User: The target is a metal-dependent transcriptional regulator from Chloroflexota.

Target sequence: MKHDSFNESAEMYLKPISELADGDESISIAAIAGQLGISSVSATEMVHRLKDRGLLEHTQYKGVHLTDKGQRKANALIRAHHL

Starting binder sequence: SLSPEEKEELREDIFNMTKMILRTKKRLRRALSSGLSPSSPKVIKLIRKLVIKTIVLIKLIRELNQ

This is the structural model for those sequences.
Amino acid sequence: MKHDSFNESAEMYLKPISELADGDESISIAAIAGQLGISSVSATEMVHRLKDRGLLEHTQYKGVHLTDKGQRKANALIRAHHL
Amino acid sequence: SLSPEEKEELREDIFNMTKMILRTKKRLRRALSSGLSPSSPKVIKLIRKLVIKTIVLIKLIRELNQ
Repeated sequence: MKHDSFNESAEMYLKPISELADGDESISIAAIAGQLGISSVSATEMVHRLKDRGLLEHTQYKGVHLTDKGQRKANALIRAHHL
Repeated sequence: SLSPEEKEELREDIFNMTKMILRTKKRLRRALSSGLSPSSPKVIKLIRKLVIKTIVLIKLIRELNQ
């Protein structure tokens, strides 16, 4: 199966993640999965992809937060949505 | 279904989301107290974050009660 939405980059998930957290708040995999409406396994895979791109990083605990680079990309995606 | 350890992790996630909601509510209260209109972009953004966090909190609670 091939669709443009199915092949979209992991960066599409940055906007939903930034809407969940205020600033650098640590969010859990379970919260991300809930936000995105996906399984915990899929959320873990996505988090790994975003971490590999330097867009997320682990906090001291089990959660993650957007890096400066991740936040800049999320903000750019939000600005592209013009109203 | 969930192991006892998985349930405890989920309870911690629920507690943390509750704290995040309270923090966002405080920011909203401060924005309104500073004189911002309820229709301002900042206030609307904070309200949207509260709605999103509340939906996620409900999902976590439903997951725990499975």

Reply: All structures and binding effects discussed here are computed, not measured.

User: What does p.Ile55Arg/p.Leu60Met do to the binder in the first round?

Reply: The pair is expected to enhance affinity, and it becomes the working design. Both positions lie in the binder's second helix. Position 55 has no stable target contact as either isoleucine or arginine. Leu60 rests against the target's Ala30, whereas Met60 rests against Ala31, and binder Asp13 gains packing on the target's Ser28. Flexible methionine may suit this alanine patch, but neither substitution is tested alone.

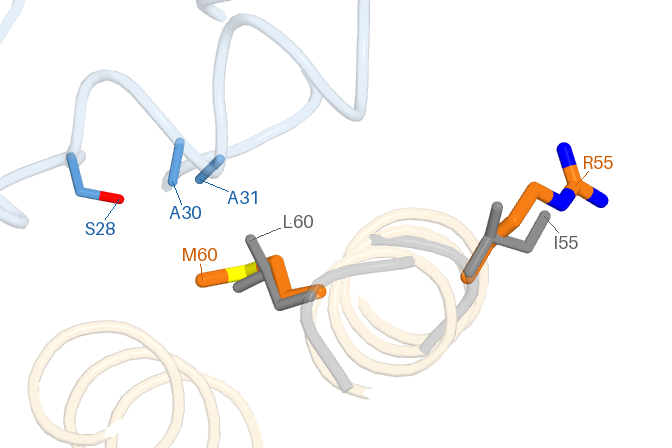
Close-up of p.Ile55Arg/p.Leu60Met with target Ser28, Ala30 and Ala31, showing old side chains in gray, new ones in orange and target residues in blue. The close-ups each come from a single predicted structure, whose polar contacts are dashed; only those that persist from model to model count as bonds in the text.

User: What about p.Glu9Gln, in the first helix?

Reply: Predicted affinity is essentially unchanged, so the working design stays. Binder Glu9 forms a salt bridge with the target's Lys62, which neutral glutamine only grazes. Binder Asp13 loses its bridge to that lysine too, while binder Lys49 gains a hydrogen bond to the backbone of target Glu19. Charge pairing with Lys62 appears dispensable.

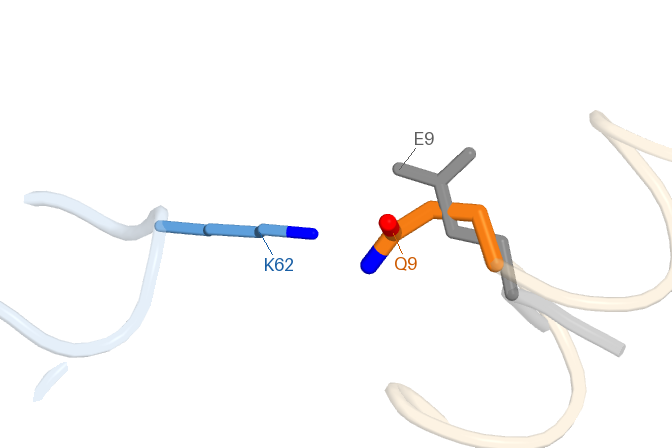
Close-up of p.Glu9Gln with target Lys62.

User: How does p.Leu10Val/p.Lys49Arg fare?

Reply: It is expected to reduce affinity sharply and is set aside. In the second helix, Lys49 hydrogen-bonds to the backbone of the target's Ser18 and Ala21. Arginine keeps the Ser18 bond and forms a salt bridge with target Asp22, but loses the Ala21 bond. Its broad, flat tip may fit these backbone oxygens less well than lysine's compact amine. However, Val10 also gives up leucine's faint contact with target Ala30, and binder Asp13 loses its bridge to target Lys62, so the cause is uncertain.

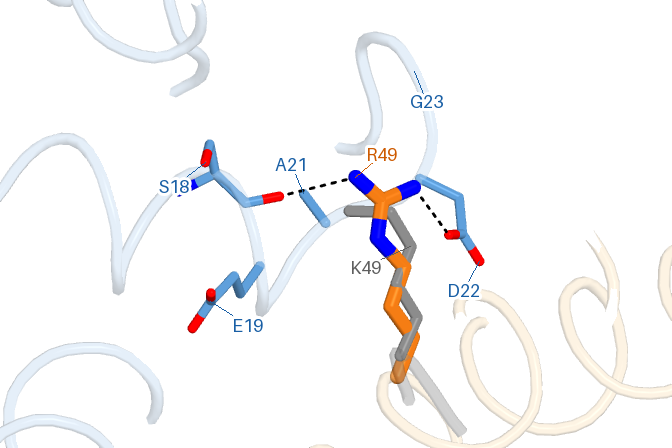
Close-up of p.Lys49Arg with target Ser18, Glu19, Ala21, Asp22 and Gly23.

User: And p.Arg27Lys?

Reply: Affinity is expected to stay about level, and the substitution is not kept. Arg27, in the binder's first helix, packs against the target's Asp22 and forms a salt bridge with it. Lysine retains only the packing, which suggests that this bridge contributes little.

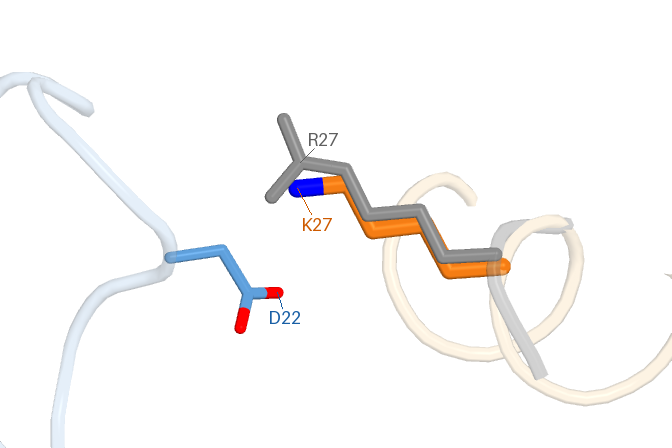
Close-up of p.Arg27Lys with target Asp22.

User: What happens with p.Glu9Gln/p.Asn16Gln/p.Arg27Lys?

Reply: Together they are expected to enhance affinity, and all three enter the working design. Gln9 again gives up the bridge to target Lys62, Gln16 loses asparagine's hydrogen bond to the backbone of target Ser26, and Lys27 this time bridges to target Asp22. Elsewhere, binder Arg48 gains a salt bridge with target Glu19, and binder Lys49 bonds to that residue's backbone.

The substitutions at 9 and 27 are each neutral alone, so the benefit may come from Gln16 or from the combination. Gln16's own contacts do not explain it.

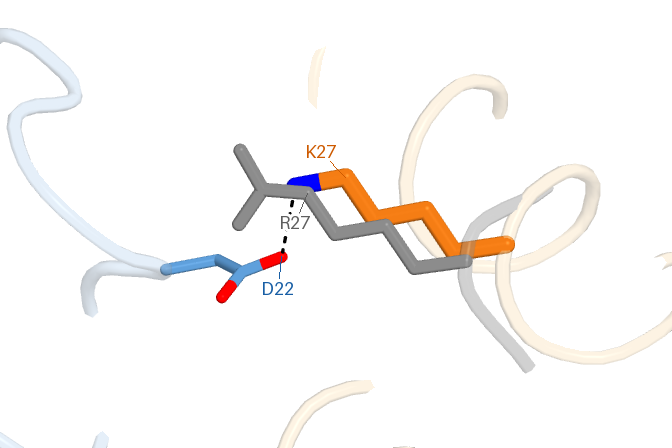
Close-up of p.Arg27Lys with target Asp22.

User: What is the result of p.Lys49Glu/p.Ile52Val/p.Lys53Tyr?

Reply: This set is expected to reduce affinity greatly and is dropped. No reliable binding arrangement emerges, so the new contacts are unknown. In the working design, Lys49 bonds to the backbone of the target's Ser18, Glu19 and Ala21, Ile52 packs against target Glu19 and Leu20, and Lys53 bridges to target Glu25. Removing both positive charges and adding a negative one beside an acidic loop plausibly causes repulsion.

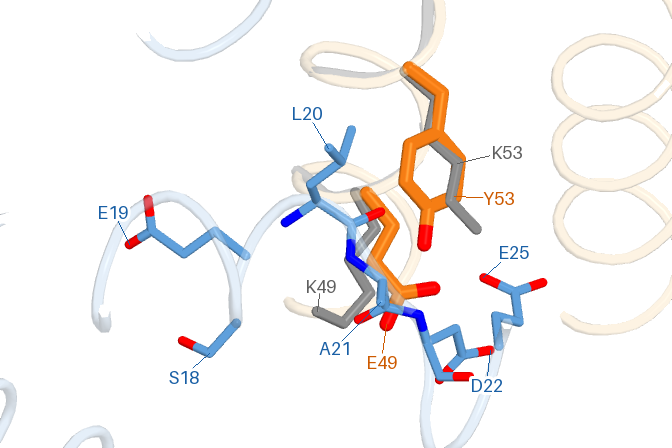
Close-up of p.Lys49Glu/p.Lys53Tyr, with the variant laid onto the earlier design's pose, near target Ser18, Glu19, Leu20, Ala21, Asp22 and Glu25.

User: What does p.Val56Ile do?

Reply: It is expected to reduce affinity steeply, so valine stays. Either residue, in the binder's second helix, nestles against the target's Leu20, Ala31 and Gln35, and binder Met20 even gains contact with target Ile27. The contacts do not explain the loss. One possibility is that the space is too tight for isoleucine's extra carbon.

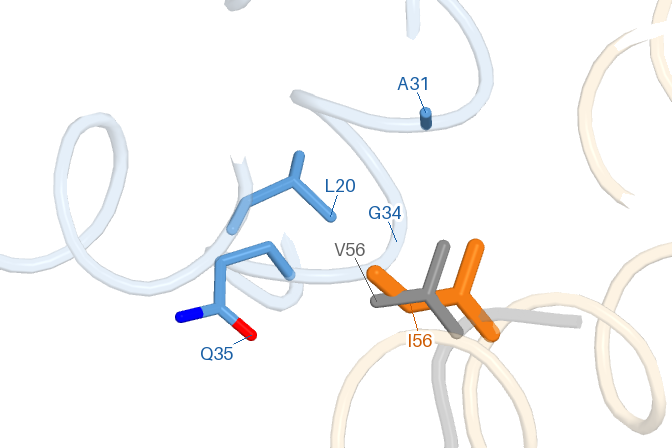
Close-up of p.Val56Ile with target Leu20, Ala31, Gly34 and Gln35.

User: How about p.Asp13Ala/p.Met20Ile/p.Glu63Pro?

Reply: The trio is expected to reduce affinity substantially and is not carried forward. Binder Asp13 packs against the target's Ser28 and Ala30, and binder Met20 against target Glu25, but their replacements only skim these residues. Pro63 loses glutamate's marginal contact with target Ser40, and binder Lys49 trades its bond to the target's Glu19 backbone for a bridge to Asp22. Looser packing could be responsible, as could proline disturbing the end of the second helix.

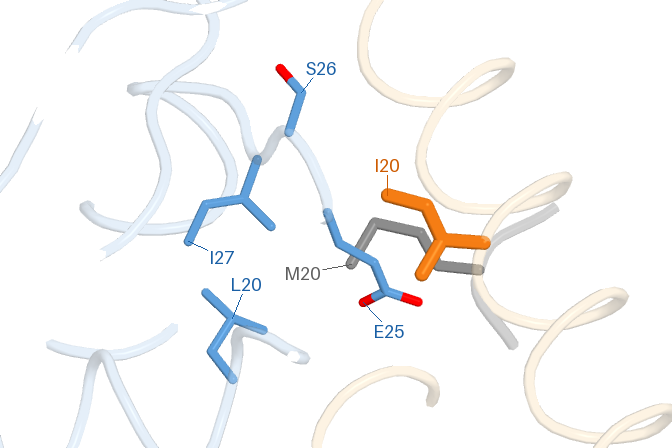
Close-up of p.Met20Ile with target Leu20, Glu25, Ser26 and Ile27.

User: What comes of p.Lys53Ile?

Reply: On its own, it is expected to reduce affinity severely, and the working design keeps lysine. Binder Lys53 lies against the target's Leu20 and pairs with its Glu25. Shorter, uncharged isoleucine hardly reaches Leu20 and cannot form the salt bridge. Binder Lys49 takes over the bridge to Glu25 but loses its backbone bonds to target Ser18, Glu19 and Ala21. By satisfying Glu25, Lys53 may leave Lys49 free to make those bonds.

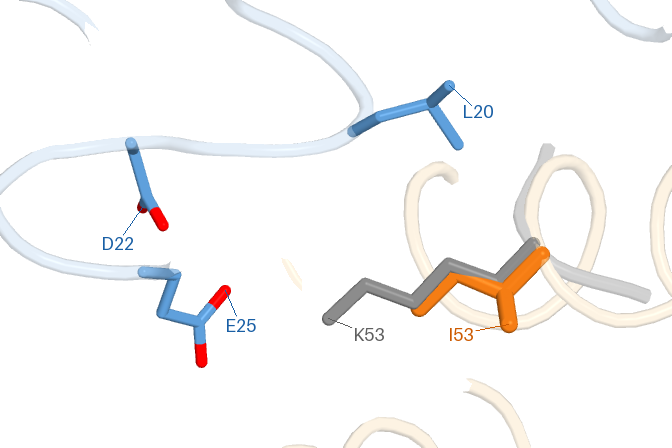
Close-up of p.Lys53Ile with target Leu20, Asp22 and Glu25.

User: And p.Met20Leu?

Reply: This substitution is expected to enhance affinity and joins the working design. In the binder's first helix, leucine packs against the target's Glu25 just as methionine does. Binder Lys53 now hydrogen-bonds to the backbone of the target's Leu20, although it and binder Val56 lose their packing on that residue. Leucine favors helices and is less flexible than methionine, so it may steady this part of the interface.

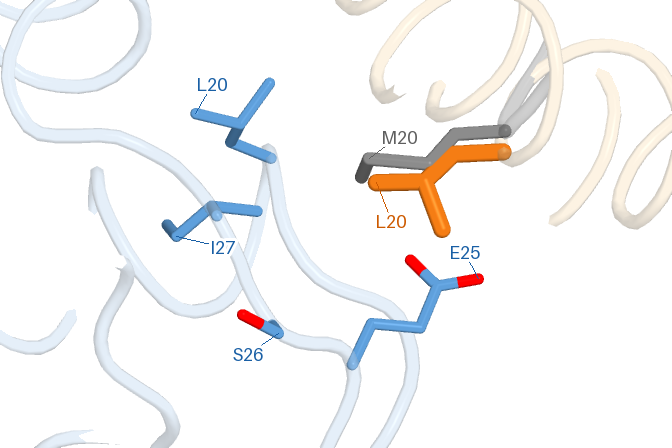
Close-up of p.Met20Leu with target Leu20, Glu25, Ser26 and Ile27.

User: Where does p.Leu36Glu/p.Lys45Arg/p.Glu63Val lead?

Reply: No real change in affinity is expected, and the working design stands. Binder position 36 is in the connecting loop, and 45 and 63 are in the second helix. None makes lasting contact with the target before or after, which probably explains the tolerance.

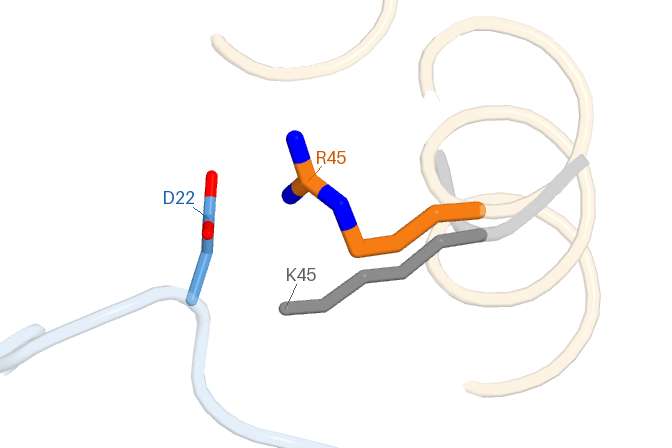
Close-up of p.Lys45Arg with target Asp22.

User: What is the effect of p.Met60Tyr?

Reply: Tyrosine is expected to reduce affinity considerably, so methionine remains. Met60 packs against the target's Ala31, whereas Tyr60 packs against Ala30 and hydrogen-bonds to the Ala31 backbone. Farther along, binder Lys49 and Lys53 lose their backbone bonds to target Ala21 and Leu20, respectively, and binder Asp13 leaves target Ser28. The bulky ring may shift the binder, a cost that new salt bridges to the target's Asp22 and Asp24 apparently do not repay.

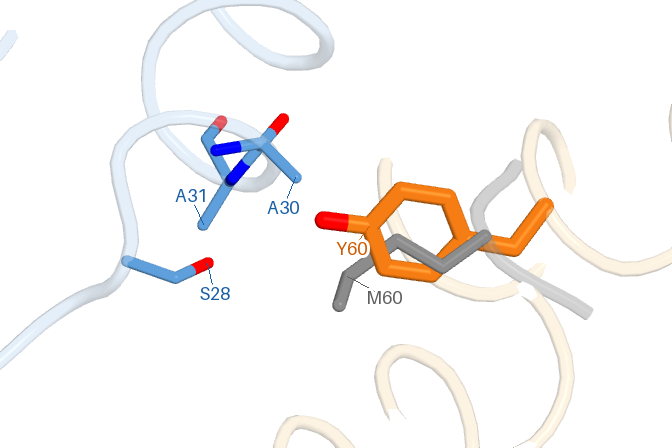
Close-up of p.Met60Tyr with target Ser28, Ala30 and Ala31.

User: How does p.Lys49Tyr turn out?

Reply: It is expected to reduce affinity drastically and is discarded. Lys49's bonds to the backbone of target Ser18, Glu19 and Ala21 vanish, as does its packing on target Asp22. Tyr49 finds no stable partner, and the binder docks differently. Exposed backbone oxygens at the end of a helix suit a positive amine, so this lone substitution points to Lys49 as an anchor.

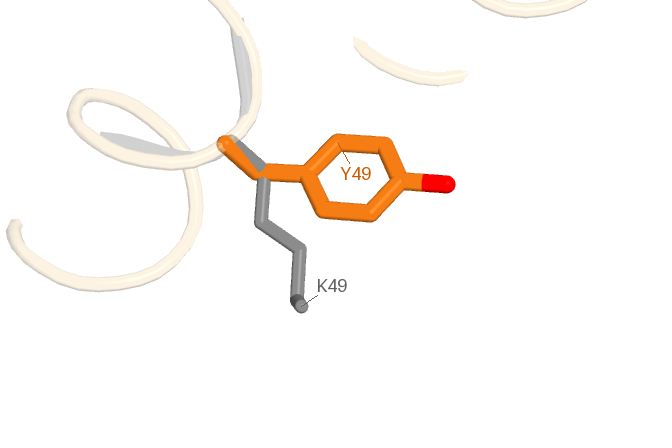
Close-up of p.Lys49Tyr, with the old binder laid onto the new pose and no target residue near enough to draw.

User: What about p.Lys49Glu/p.Ile52Val/p.Lys53Arg?

Reply: These are expected to reduce affinity heavily, and none is kept. No dependable docking is predicted. Arginine preserves the positive charge that pairs binder position 53 with target Glu25, but that is not enough in this combination. Glu49 cannot donate lysine's hydrogen bonds, and Val52 offers less surface to target Glu19 and Leu20, so either may contribute.

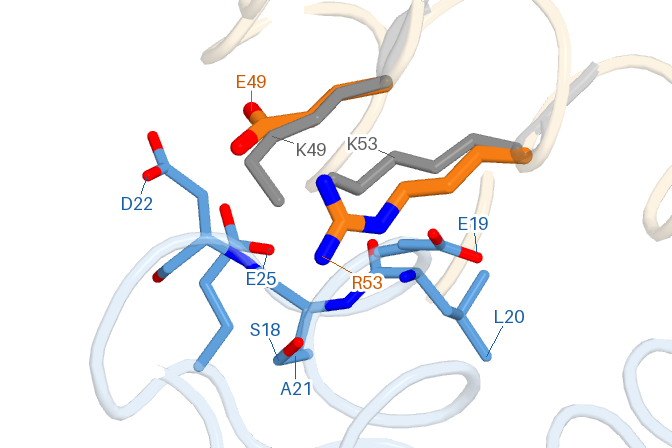
Close-up of p.Lys49Glu/p.Lys53Arg, with the variant laid onto the earlier design's pose, near target Ser18, Glu19, Leu20, Ala21, Asp22 and Glu25.

User: What does p.Glu12Asp/p.Lys27Tyr/p.Lys59Leu bring?

Reply: The combination is expected to reduce affinity by a wide margin, leaving the working design as it is. The variant has no trustworthy modelled position. Beforehand, binder Glu12 brushes target Tyr61, Lys27 bridges to target Asp22, and Lys59 packs on target Gly34 and bonds to its backbone. Leucine's side chain cannot make that bond, which is a plausible cause, though it is not tested separately.

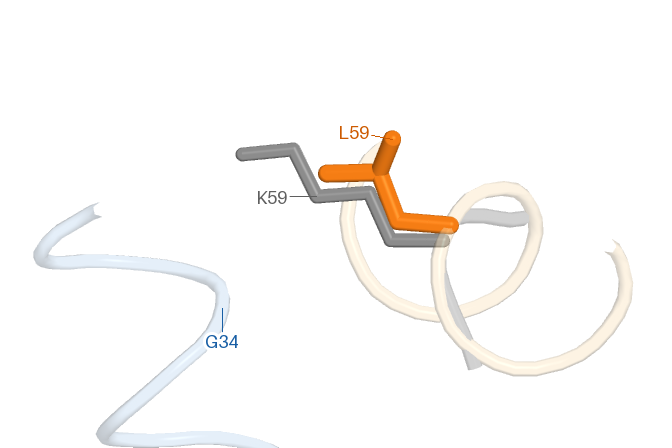
Close-up of p.Lys59Leu with target Gly34.

User: And p.Leu46Tyr/p.Lys49Glu/p.Ile52Val?

Reply: This variant is expected to reduce affinity strongly and is left behind. The binder moves to a different arrangement, with Val52 against the target's His82 instead of Glu19 and Leu20. Tyr46 loses leucine's light contact with target Asp22, and Glu49 has no steady partner. Losing the Lys49 backbone bonds is a likely cause, though the other substitutions may add to it.

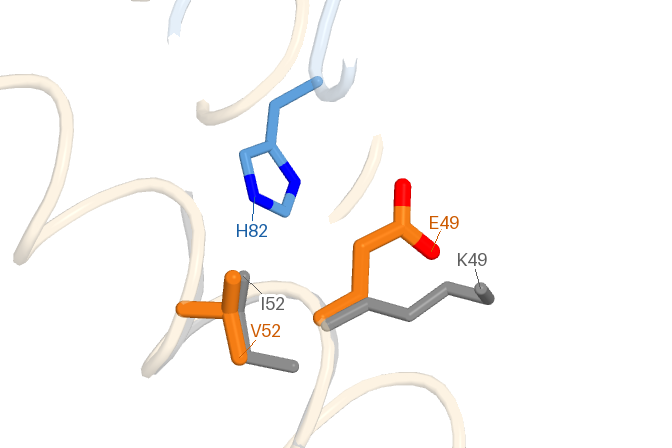
Close-up of p.Lys49Glu/p.Ile52Val with target His82, with the old binder laid onto the new pose.

User: What happens with p.Lys27Asn?

Reply: Predicted affinity holds roughly steady, and the working design retains lysine. Binder Lys27 forms a salt bridge with the target's Asp22, which short, neutral asparagine scarcely reaches. As in the earlier exchange of arginine for lysine, this bridge seems optional.

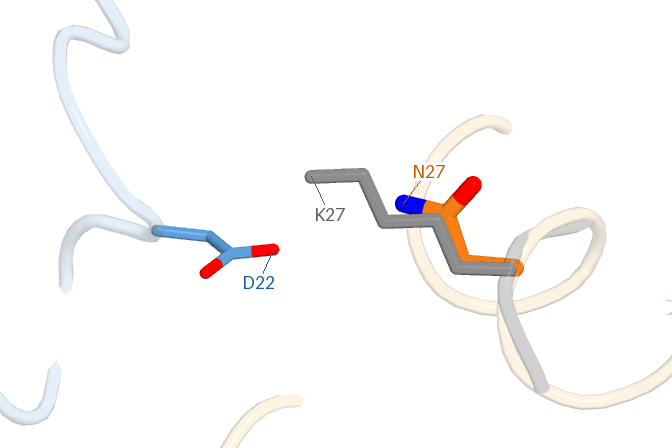
Close-up of p.Lys27Asn with target Asp22.

User: Which design is best overall?

Reply: It is the working design, carrying p.Glu9Gln/p.Asn16Gln/p.Met20Leu/p.Arg27Lys/p.Ile55Arg/p.Leu60Met. It is expected to enhance affinity greatly over the starting binder, and its interface is modelled with confidence.

Final binder sequence: SLSPEEKEQLREDIFQMTKLILRTKKKLRRALSSGLSPSSPKVIKLIRKLVIKTRVLIKMIRELNQ

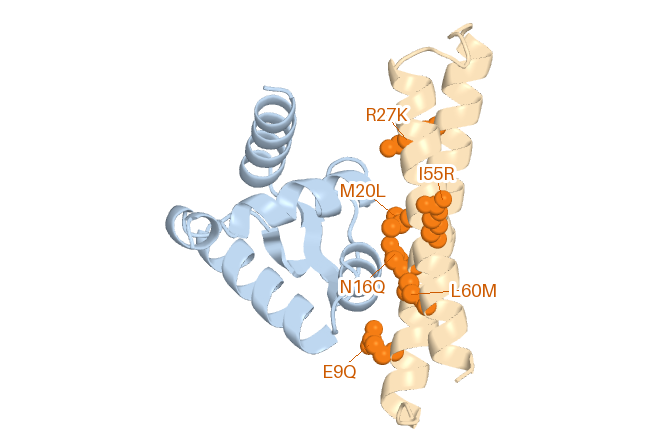
The whole final complex, with the target in pale blue, the binder in pale orange and side chains that differ from the start as orange spheres.

User: What does this target want from a binder?

Reply: The predictions favor a second helix that presents Lys49 to the backbone of the target's Ser18, Glu19 and Ala21, and Lys53 to the target's Glu25 and Leu20 backbone. They also favor modestly sized hydrophobic side chains: Val56 against target Ala31 and Gln35, Met60 against target Ala31, and leucine at binder position 20 against target Glu25. Binder Ile52, on target Glu19 and Leu20, and Lys59, on target Gly34, look worth keeping, though they are only changed alongside other residues.

Salt bridges from binder positions 9 and 27 appear optional, and 36, 45 and 63 tolerate the glutamate, arginine and valine tried there together. The predictions disfavor replacing Lys49, removing the charge at 53, and adding bulk with isoleucine at 56 or tyrosine at 60. New salt bridges do not appear to make up for lost hydrogen bonds to the target's backbone.